The target was a YlxR domain-containing protein from Actinomycetota.

Target sequence: MNRAASSATSQAKSRRTCAGCGRKAPQGELIRFVAHEGALSPARKLPGRGVYTCRRLACFERAAARSAFSRVLRQTVRVDPALRRLYTDANG

Starting binder: SNPGSSEDIIIEIIIEILDPILDFLEREIYRMRREGSSKEEIERLLDINDEVEDMIEDLEDKLEN

Folding the sequences together gives this model.
């Protein structure tokens, strides 16, 4: 299968790097966050600099433990543990 | 890896220019939402924000070596 099968997303340079594991993937496979009022906030349609993780809970927890969210966003952000609800293992 | 190369210096300068553009887009989009600007105008700026993020990601990939 050649690159035409991936539709337009990967060819349009819409790939991002997971802050948890470092995997590069199309944006649609990742969860996006921004900094909002000093906190990490889910952000499908919000402007600004984003930070991304795979949909796997392990990637969220690794990014949080390594302070990767704050490093990528270039500011300190509070990481609410309730954000783990975005990561459902049953369908992941 | 290519630490300190002329290409790396140029890449870092471009990223430093693109980051403030993201700040500007964020402020402008929040203002437009508060003022009731059209969905199309807001989405145009969101598309530009995504393109700037794409550019930053591609440039940062070149720095990772």
């Amino acid at each position: 299968m050649n690159r035409a099968a991936s539709s337009a997303t990967s060819q349009a340079k819409s790939r991002r790097t997971c802050a948890g594991c470092g995997r590069k993937a199309p944006q649609g496979e990742l969860i996006r966050f921004v900094a909002h009022e000093g906190a990490l906030s889910p952000a499908r349609k919000l402007p600004g600099r984003g930070v991304y993780t795979c949909r796997r809970l392990a990637c969220f927890e690794r990014a949080a433990a390594r302070s990767a969210f704050s490093r990528v966003l270039r500011q300190t952000v509070r990481v609410d543990p309730a954000l783990r609800r975005l990561y459902t293992d049953a369908n992941g | 890896s290519n630490p300190g190369s002329s290409e790396d210096i140029i890449i870092e300068i471009i990223i430093e220019i693109l980051d403030p553009i993201l700040d500007f887009l964020e402020r402008e989009i929040y203002r437009m939402r508060r003022e009731g600007s059209s969905k199309e105008e807001i989405e145009r700026l969101l598309d530009i924000n995504d393109e700037v993020e794409d550019m930053i990601e591609d440039l940062e990939d070149k720095l990772e070596n």

All structures and outcomes here came from computational prediction, not from measurement in an assay.

Trial 1 made E26K and E57D in the starting binder and ranked worse, so the start remained the reference, the design to beat. Binder E26 had rested against target P47 and G48, while E57 had lain along target R16 and hydrogen-bonded to T17, including its backbone. The variant had no reliable binding pose, so neither mutation could be singled out.

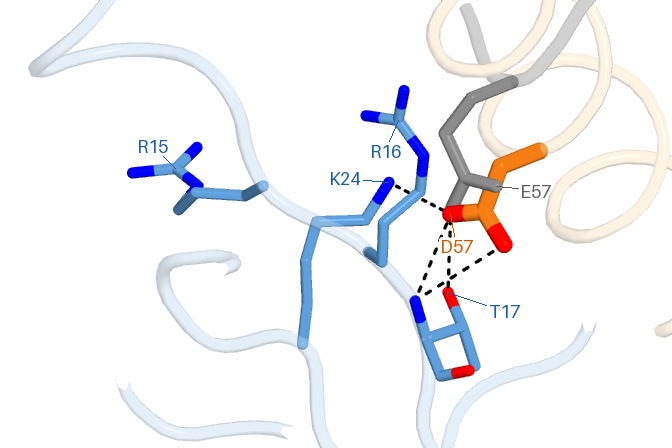
E57D beside target R15, R16, T17 and K24, with the old side chain in gray, the new one in orange and target residues in blue. Dashes in these pictures mark polar contacts in a single prediction; only those that persist from model to model count as bonds in the text.

Trial 2 combined L22F, I29V, E53F and E57R, and predicted affinity was far lower. No dependable complex emerged. Binder L22 and I29 had covered the target's P47–R49 loop, and E53 had paired with target R32 while hydrogen-bonding to Y52 and the G50 backbone. Phenylalanine could not supply those polar interactions, and arginine at 57 probably put positive charge beside target R16.

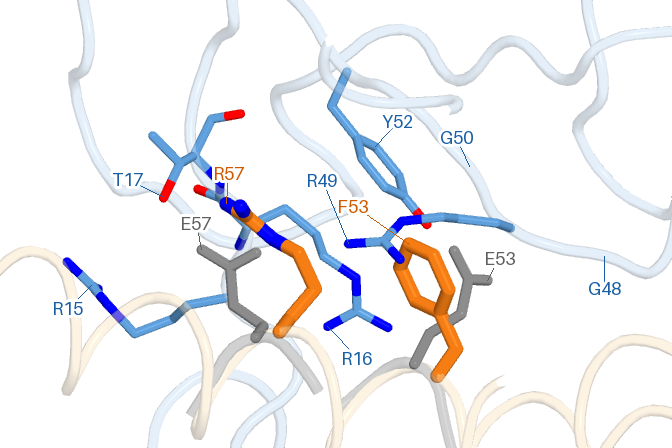
E53F and E57R laid onto the reference pose, near target R16, T17, G50 and Y52.

Trial 3, E53L with E57Q, scored far below the reference. Its pose was uncertain, but the mutations removed acids that had faced target R32 and R16. Glutamine could still hydrogen-bond, whereas a leucine side chain offered no such partner to target G50 or Y52, making position 53 a plausible source of trouble.

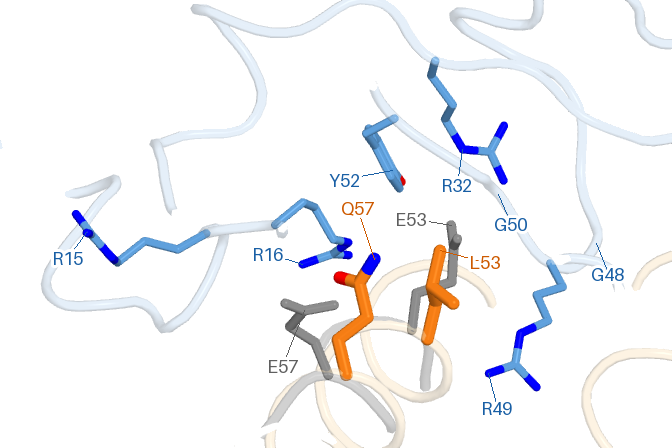
E53L and E57Q overlaid on the reference pose, with target R16, R32, G50 and Y52.

Trial 4 introduced L22S, L46Q, D50Q and E64N, a set expected to reduce affinity greatly. The binder could not be placed with confidence. Its leucines had contacted the target's P47–R49 loop, and D50 had formed a salt bridge with target R16 and a hydrogen bond with Q27; binder E64 had no stable partner. Giving up nonpolar packing and charge pairing together was the likely cost.

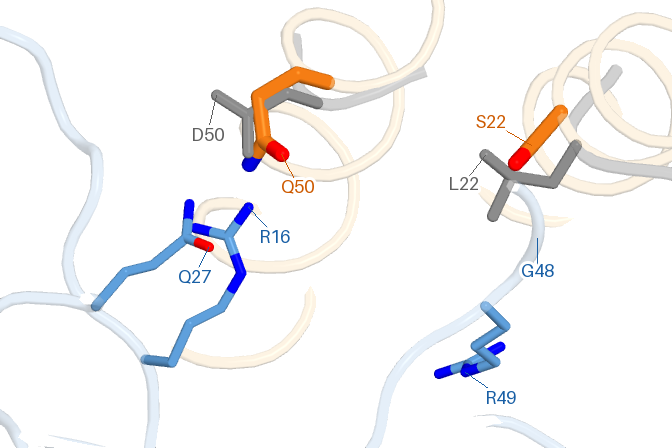
D50Q and L22S on the reference pose, with target R16, Q27, G48 and R49.

In trial 5, E53D and D54G gave higher predicted affinity and became the new reference. The shorter D53 kept the hydrogen bonds to target Y52 and the G50 backbone, but traded the salt bridge to R32 for ones to R16 and R49. Binder G54 gave up the old pairing with target R16, and binder I56 settled against target R49. Removing the neighboring acid may have freed target R16 for D53, although neither mutation was tested alone.

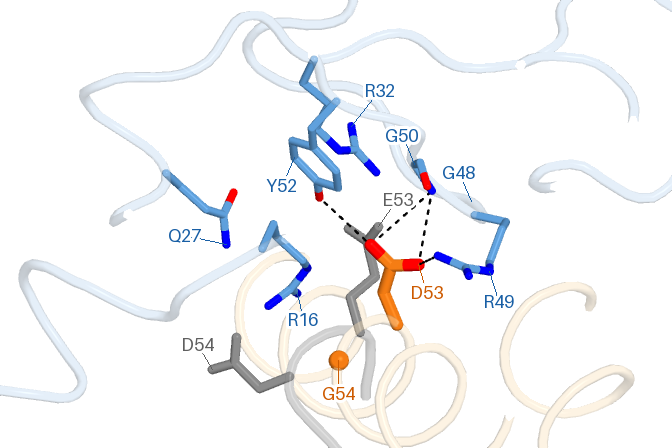
E53D and D54G among target R16, R32, R49, G50 and Y52.

Trial 6 added E43D, I56V and E57D, ranked better and was carried forward. Binder V56 still touched target R49, and D57 preserved the hydrogen bonds to target T17. Binder E12 replaced D19 in pairing with target R74, I15 came against that arginine, and E60 gained packing with target R49. Salt bridges from binder position 43 to target K45 and from D53 to target R49 disappeared, so the contacts offered no single reason for the gain.

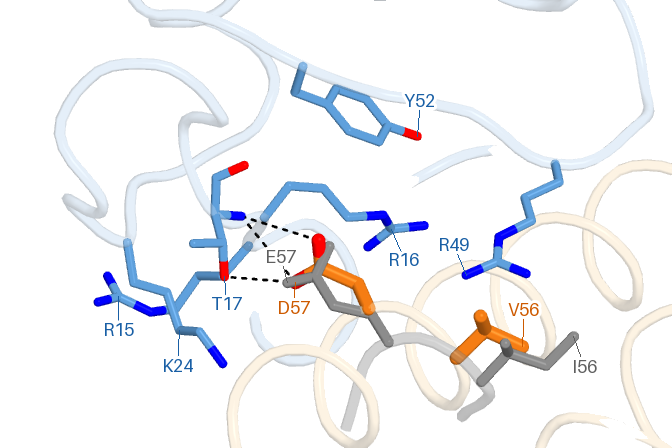
E57D and I56V with target R16, T17, R49 and Y52.

Trial 7 tried L46V, D50Q, E51D and D58W, which together were predicted to be deleterious. The smaller V46 no longer reached target P47. Binder Q50 hydrogen-bonded to target R16 and Q27 but could not form the salt bridge, and W58 lost the pairing with target K24. D51 only grazed target K13. Weaker charge complementarity and loop packing could both have contributed.

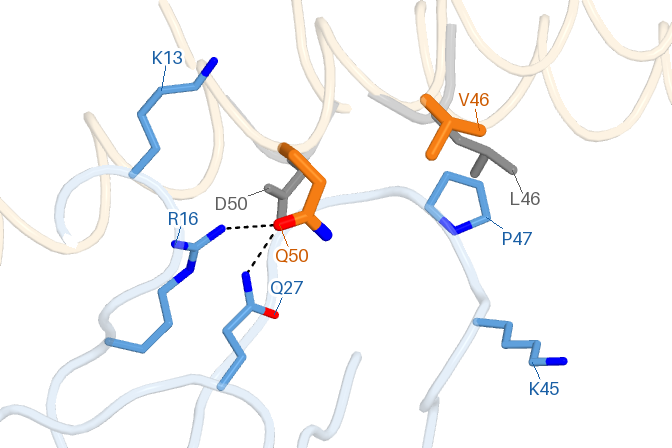
D50Q and L46V near target R16, Q27, K45 and P47.

With R33M, D53E and G54E, trial 8 ranked far worse. It yielded no trustworthy pose. Methionine could not reproduce the hydrogen bond from binder R33 to the target K45 backbone, and adjacent glutamates may have crowded the space near target R16. The starting binder had accommodated E53, so that residue alone was an incomplete explanation.

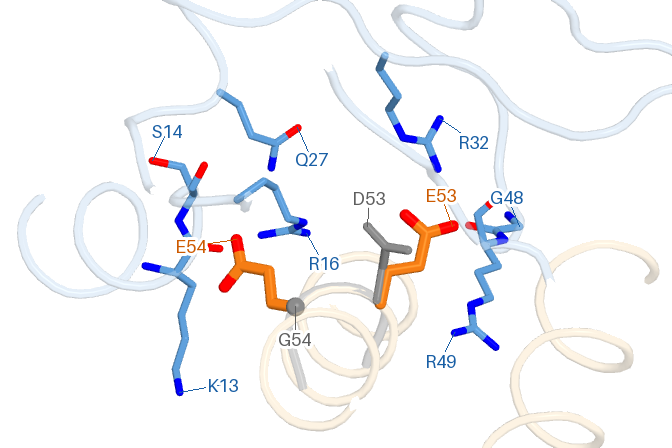
D53E and G54E superimposed on the reference pose, beside target R16, Q27, R32 and R49.

Trial 9 made E12D, D58G and E60K, and predicted affinity was lower. Binder D12 still paired with target R74, but G58 lost target K24. Binder E60 had formed salt bridges with target R49 and R74; lysine instead touched target V72 and hydrogen-bonded to the R71 backbone, close to that arginine's positive charge. A restored pairing of binder D19 with target R74 apparently did not compensate.

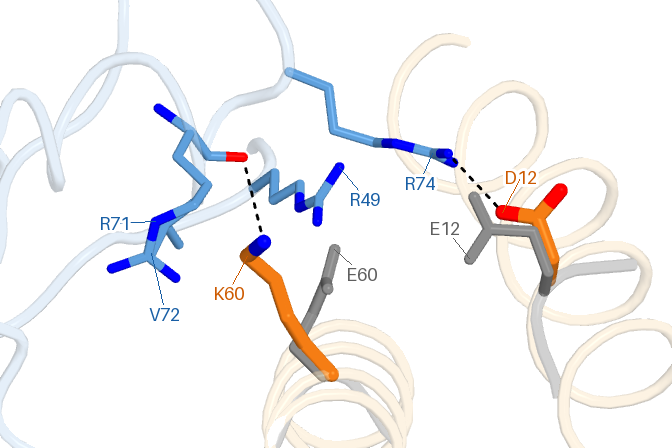
E60K and E12D with target R49, R71, V72 and R74.

Trial 10, comprising D19Y, R33S, L46M and G54E, scored far below the reference. Binder D19 had paired with target R49, R33 had bonded to the target K45 backbone, and binder L46 had leaned on target P47. Glutamate also added bulk at 54, as in trial 8. Without a credible pose, the damage could not be traced to any one site.

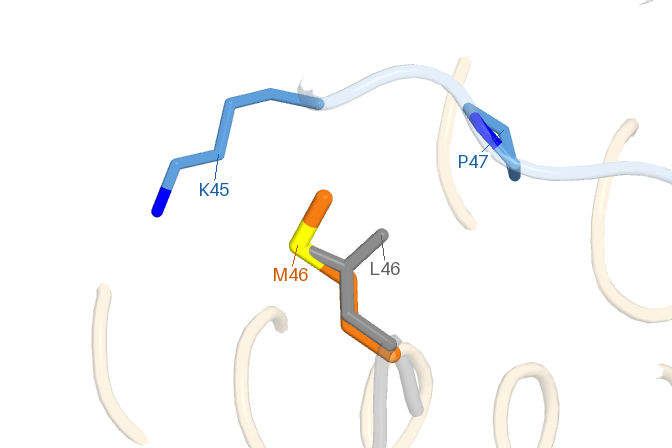
Binder L46M placed on the reference pose, next to target K45 and P47.

In trial 11, D19Y, E51D and L63Q were predicted to be roughly neutral and were not kept. Binder Y19 replaced its predecessor's salt bridge with hydrogen bonds and packing against target R49 and R74. Binder D53 regained its pairing with target R49, while E12 and I15 lost target R74; D51 and Q63 made no lasting contact. Gains and losses seemed to cancel, suggesting that D19Y alone had not caused the drop in trial 10.

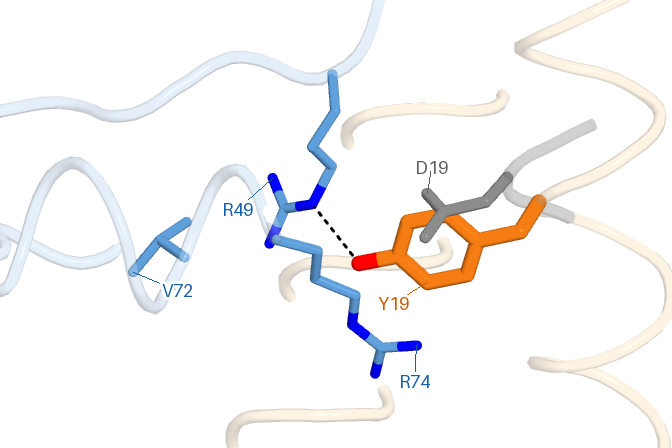
D19Y beside target R49, V72 and R74.

Trial 12 paired Y30F with D53T and was expected to reduce affinity sharply. Binder F30 still lay against target P47. T53, however, retained only a hydrogen bond to target R16, losing the salt bridge and the bonds to G50 and Y52. Binder L22, E26 and L46 also lost packing along the target loop. This pointed to D53 as an anchor that helped seat the rest of the interface.

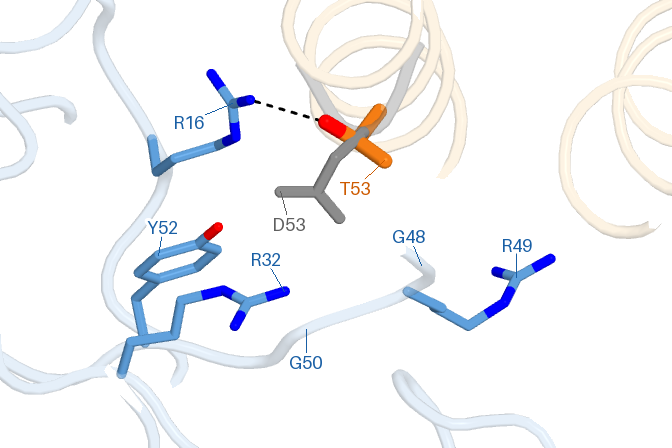
D53T with target R16, R32, R49, G50 and Y52.

Trial 13 brought in S5P, E12N, E26K and Y30N, scored above the reference and replaced it. Binder N12 hydrogen-bonded to target R74 in place of a salt bridge, and K26 covered target P47 and G48 as glutamate had, probably using its aliphatic stem. N30 only brushed target P47, and P5 had no steady partner. Binder L22 gained packing with target G48 while binder L46 loosened from target P47. These contacts did not clearly explain the improvement.

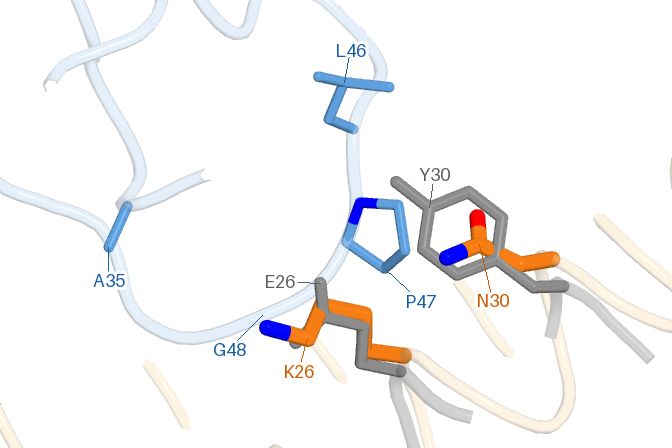
E26K and Y30N near target A35, L46, P47 and G48.

Trial 14 tested N30D, L46F, D57N and E60F, and it ranked worse. Binder F46 gained packing across target K45, L46 and P47, while D30 stayed marginal. N57 kept the bond to the target T17 backbone but lost the one to its side chain. F60 lay against target R71 and V72, abandoning the salt bridges to R49 and R74. The added nonpolar contact seemed worth less than the polar interactions lost.

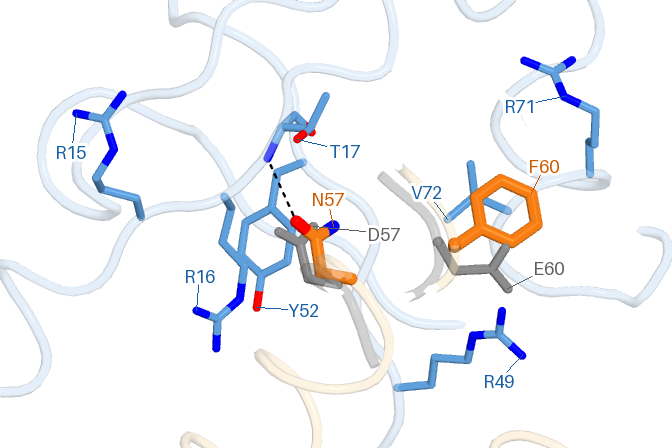
D57N and E60F with target R16, T17, R49, R71 and V72.

For trial 15, with L46Y, N49K, E60Y and E64Q, predicted affinity was much lower. No convincing pose was found. Binder N49 had touched target P47 and hydrogen-bonded to the G48 backbone, E60 had paired with target R49 and R74, and E64 with target R71. Removing those acids while adding a lysine probably made a poor match for this basic surface.

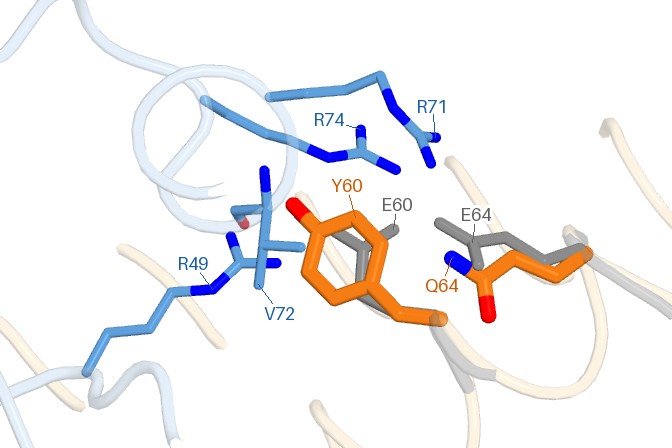
E60Y and E64Q laid over the reference pose, with target R49, R71, V72 and R74.

Trial 16 used I15E, D50K and D57F, a combination predicted to be strongly deleterious. The binding geometry was unresolved. Binder I15 had rested on target R74, D50 had engaged target S14, R16 and Q27, and D57 had held target T17. Lysine at 50 likely repelled target R16, and a phenyl ring at 57 could not replace the aspartate's hydrogen bonds.

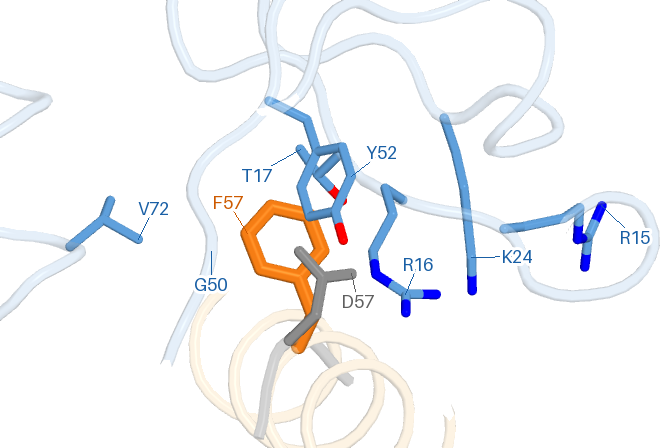
D57F beside target R15, R16, T17, K24 and Y52.

Trial 17 made G4S, D8R, K39E and K62M and ranked about the same, leaving the reference unchanged. None of these positions contacted the target consistently before or after, though binder L46 regained packing with target P47. Even charge reversals appeared to matter little away from the interface.

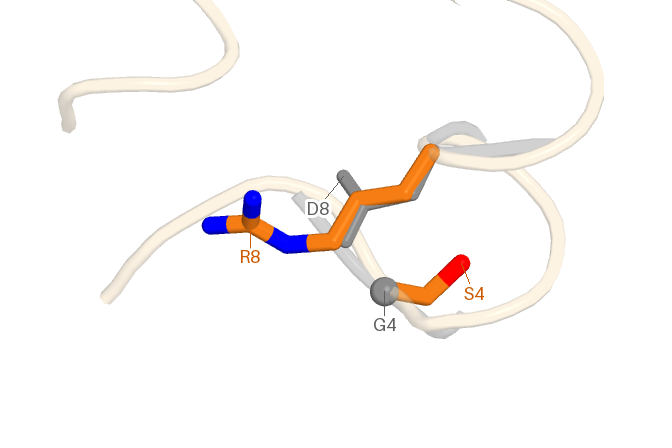
G4S and D8R, with the old binder laid onto the new pose and no target residue close enough to draw.

The best design overall came from trial 13 and carried S5P, E12N, E26K, Y30N, E43D, E53D, D54G, I56V and E57D. It ranked far better than the start, with a confidently predicted interface.

Final binder: SNPGPSEDIIINIIIEILDPILDFLKREINRMRREGSSKEEIDRLLDINDEVDGMVDDLEDKLEN

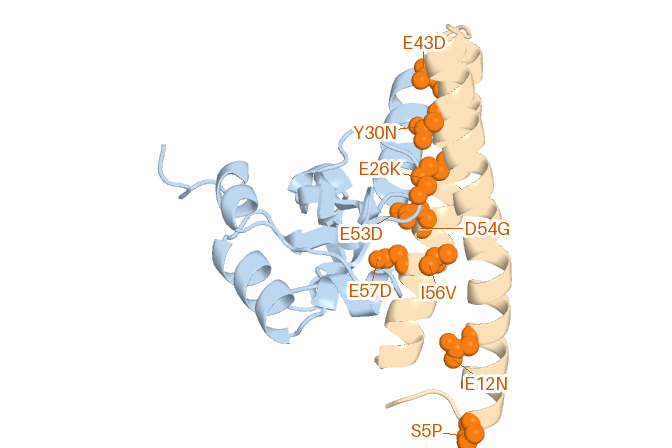
The final complex, with the target in pale blue, the binder in pale orange and side chains that differ from the start as orange spheres.

For this target, the predictions favored an acidic face on the binder's second helix, centered on aspartates that supplied both charge and hydrogen bonds. D50 engaged target S14, R16 and Q27; D53 linked target R16, G50 and Y52; and D57 held target T17. Glycine at 54 accompanied that arrangement. Farther along, binder D58 and D61 paired with target K24, E60 with target R49 and R74, and E64 with target R71.

Around these acids, the predictions favored aliphatic packing: binder L22, K26, I29 and V56 against the target's P47–R49 loop, and I15 against target R74. Binder R33 and N49 provided hydrogen bonds to the target backbone at K45 and G48. Binder positions 12 and 19 seemed more permissive, accepting neutral side chains that could hydrogen-bond to arginine.

The changes to avoid, by these predictions, were replacing the acids at binder 50, 53, 57, 58 or 60 with neutral or basic residues, and putting glutamate at 54. Every variant that did so ranked worse, although each carried other mutations too. Context also mattered: E26K and E57D ranked worse together in the starting binder, yet both ended up in the best design, entering after positions 53 and 54 had changed.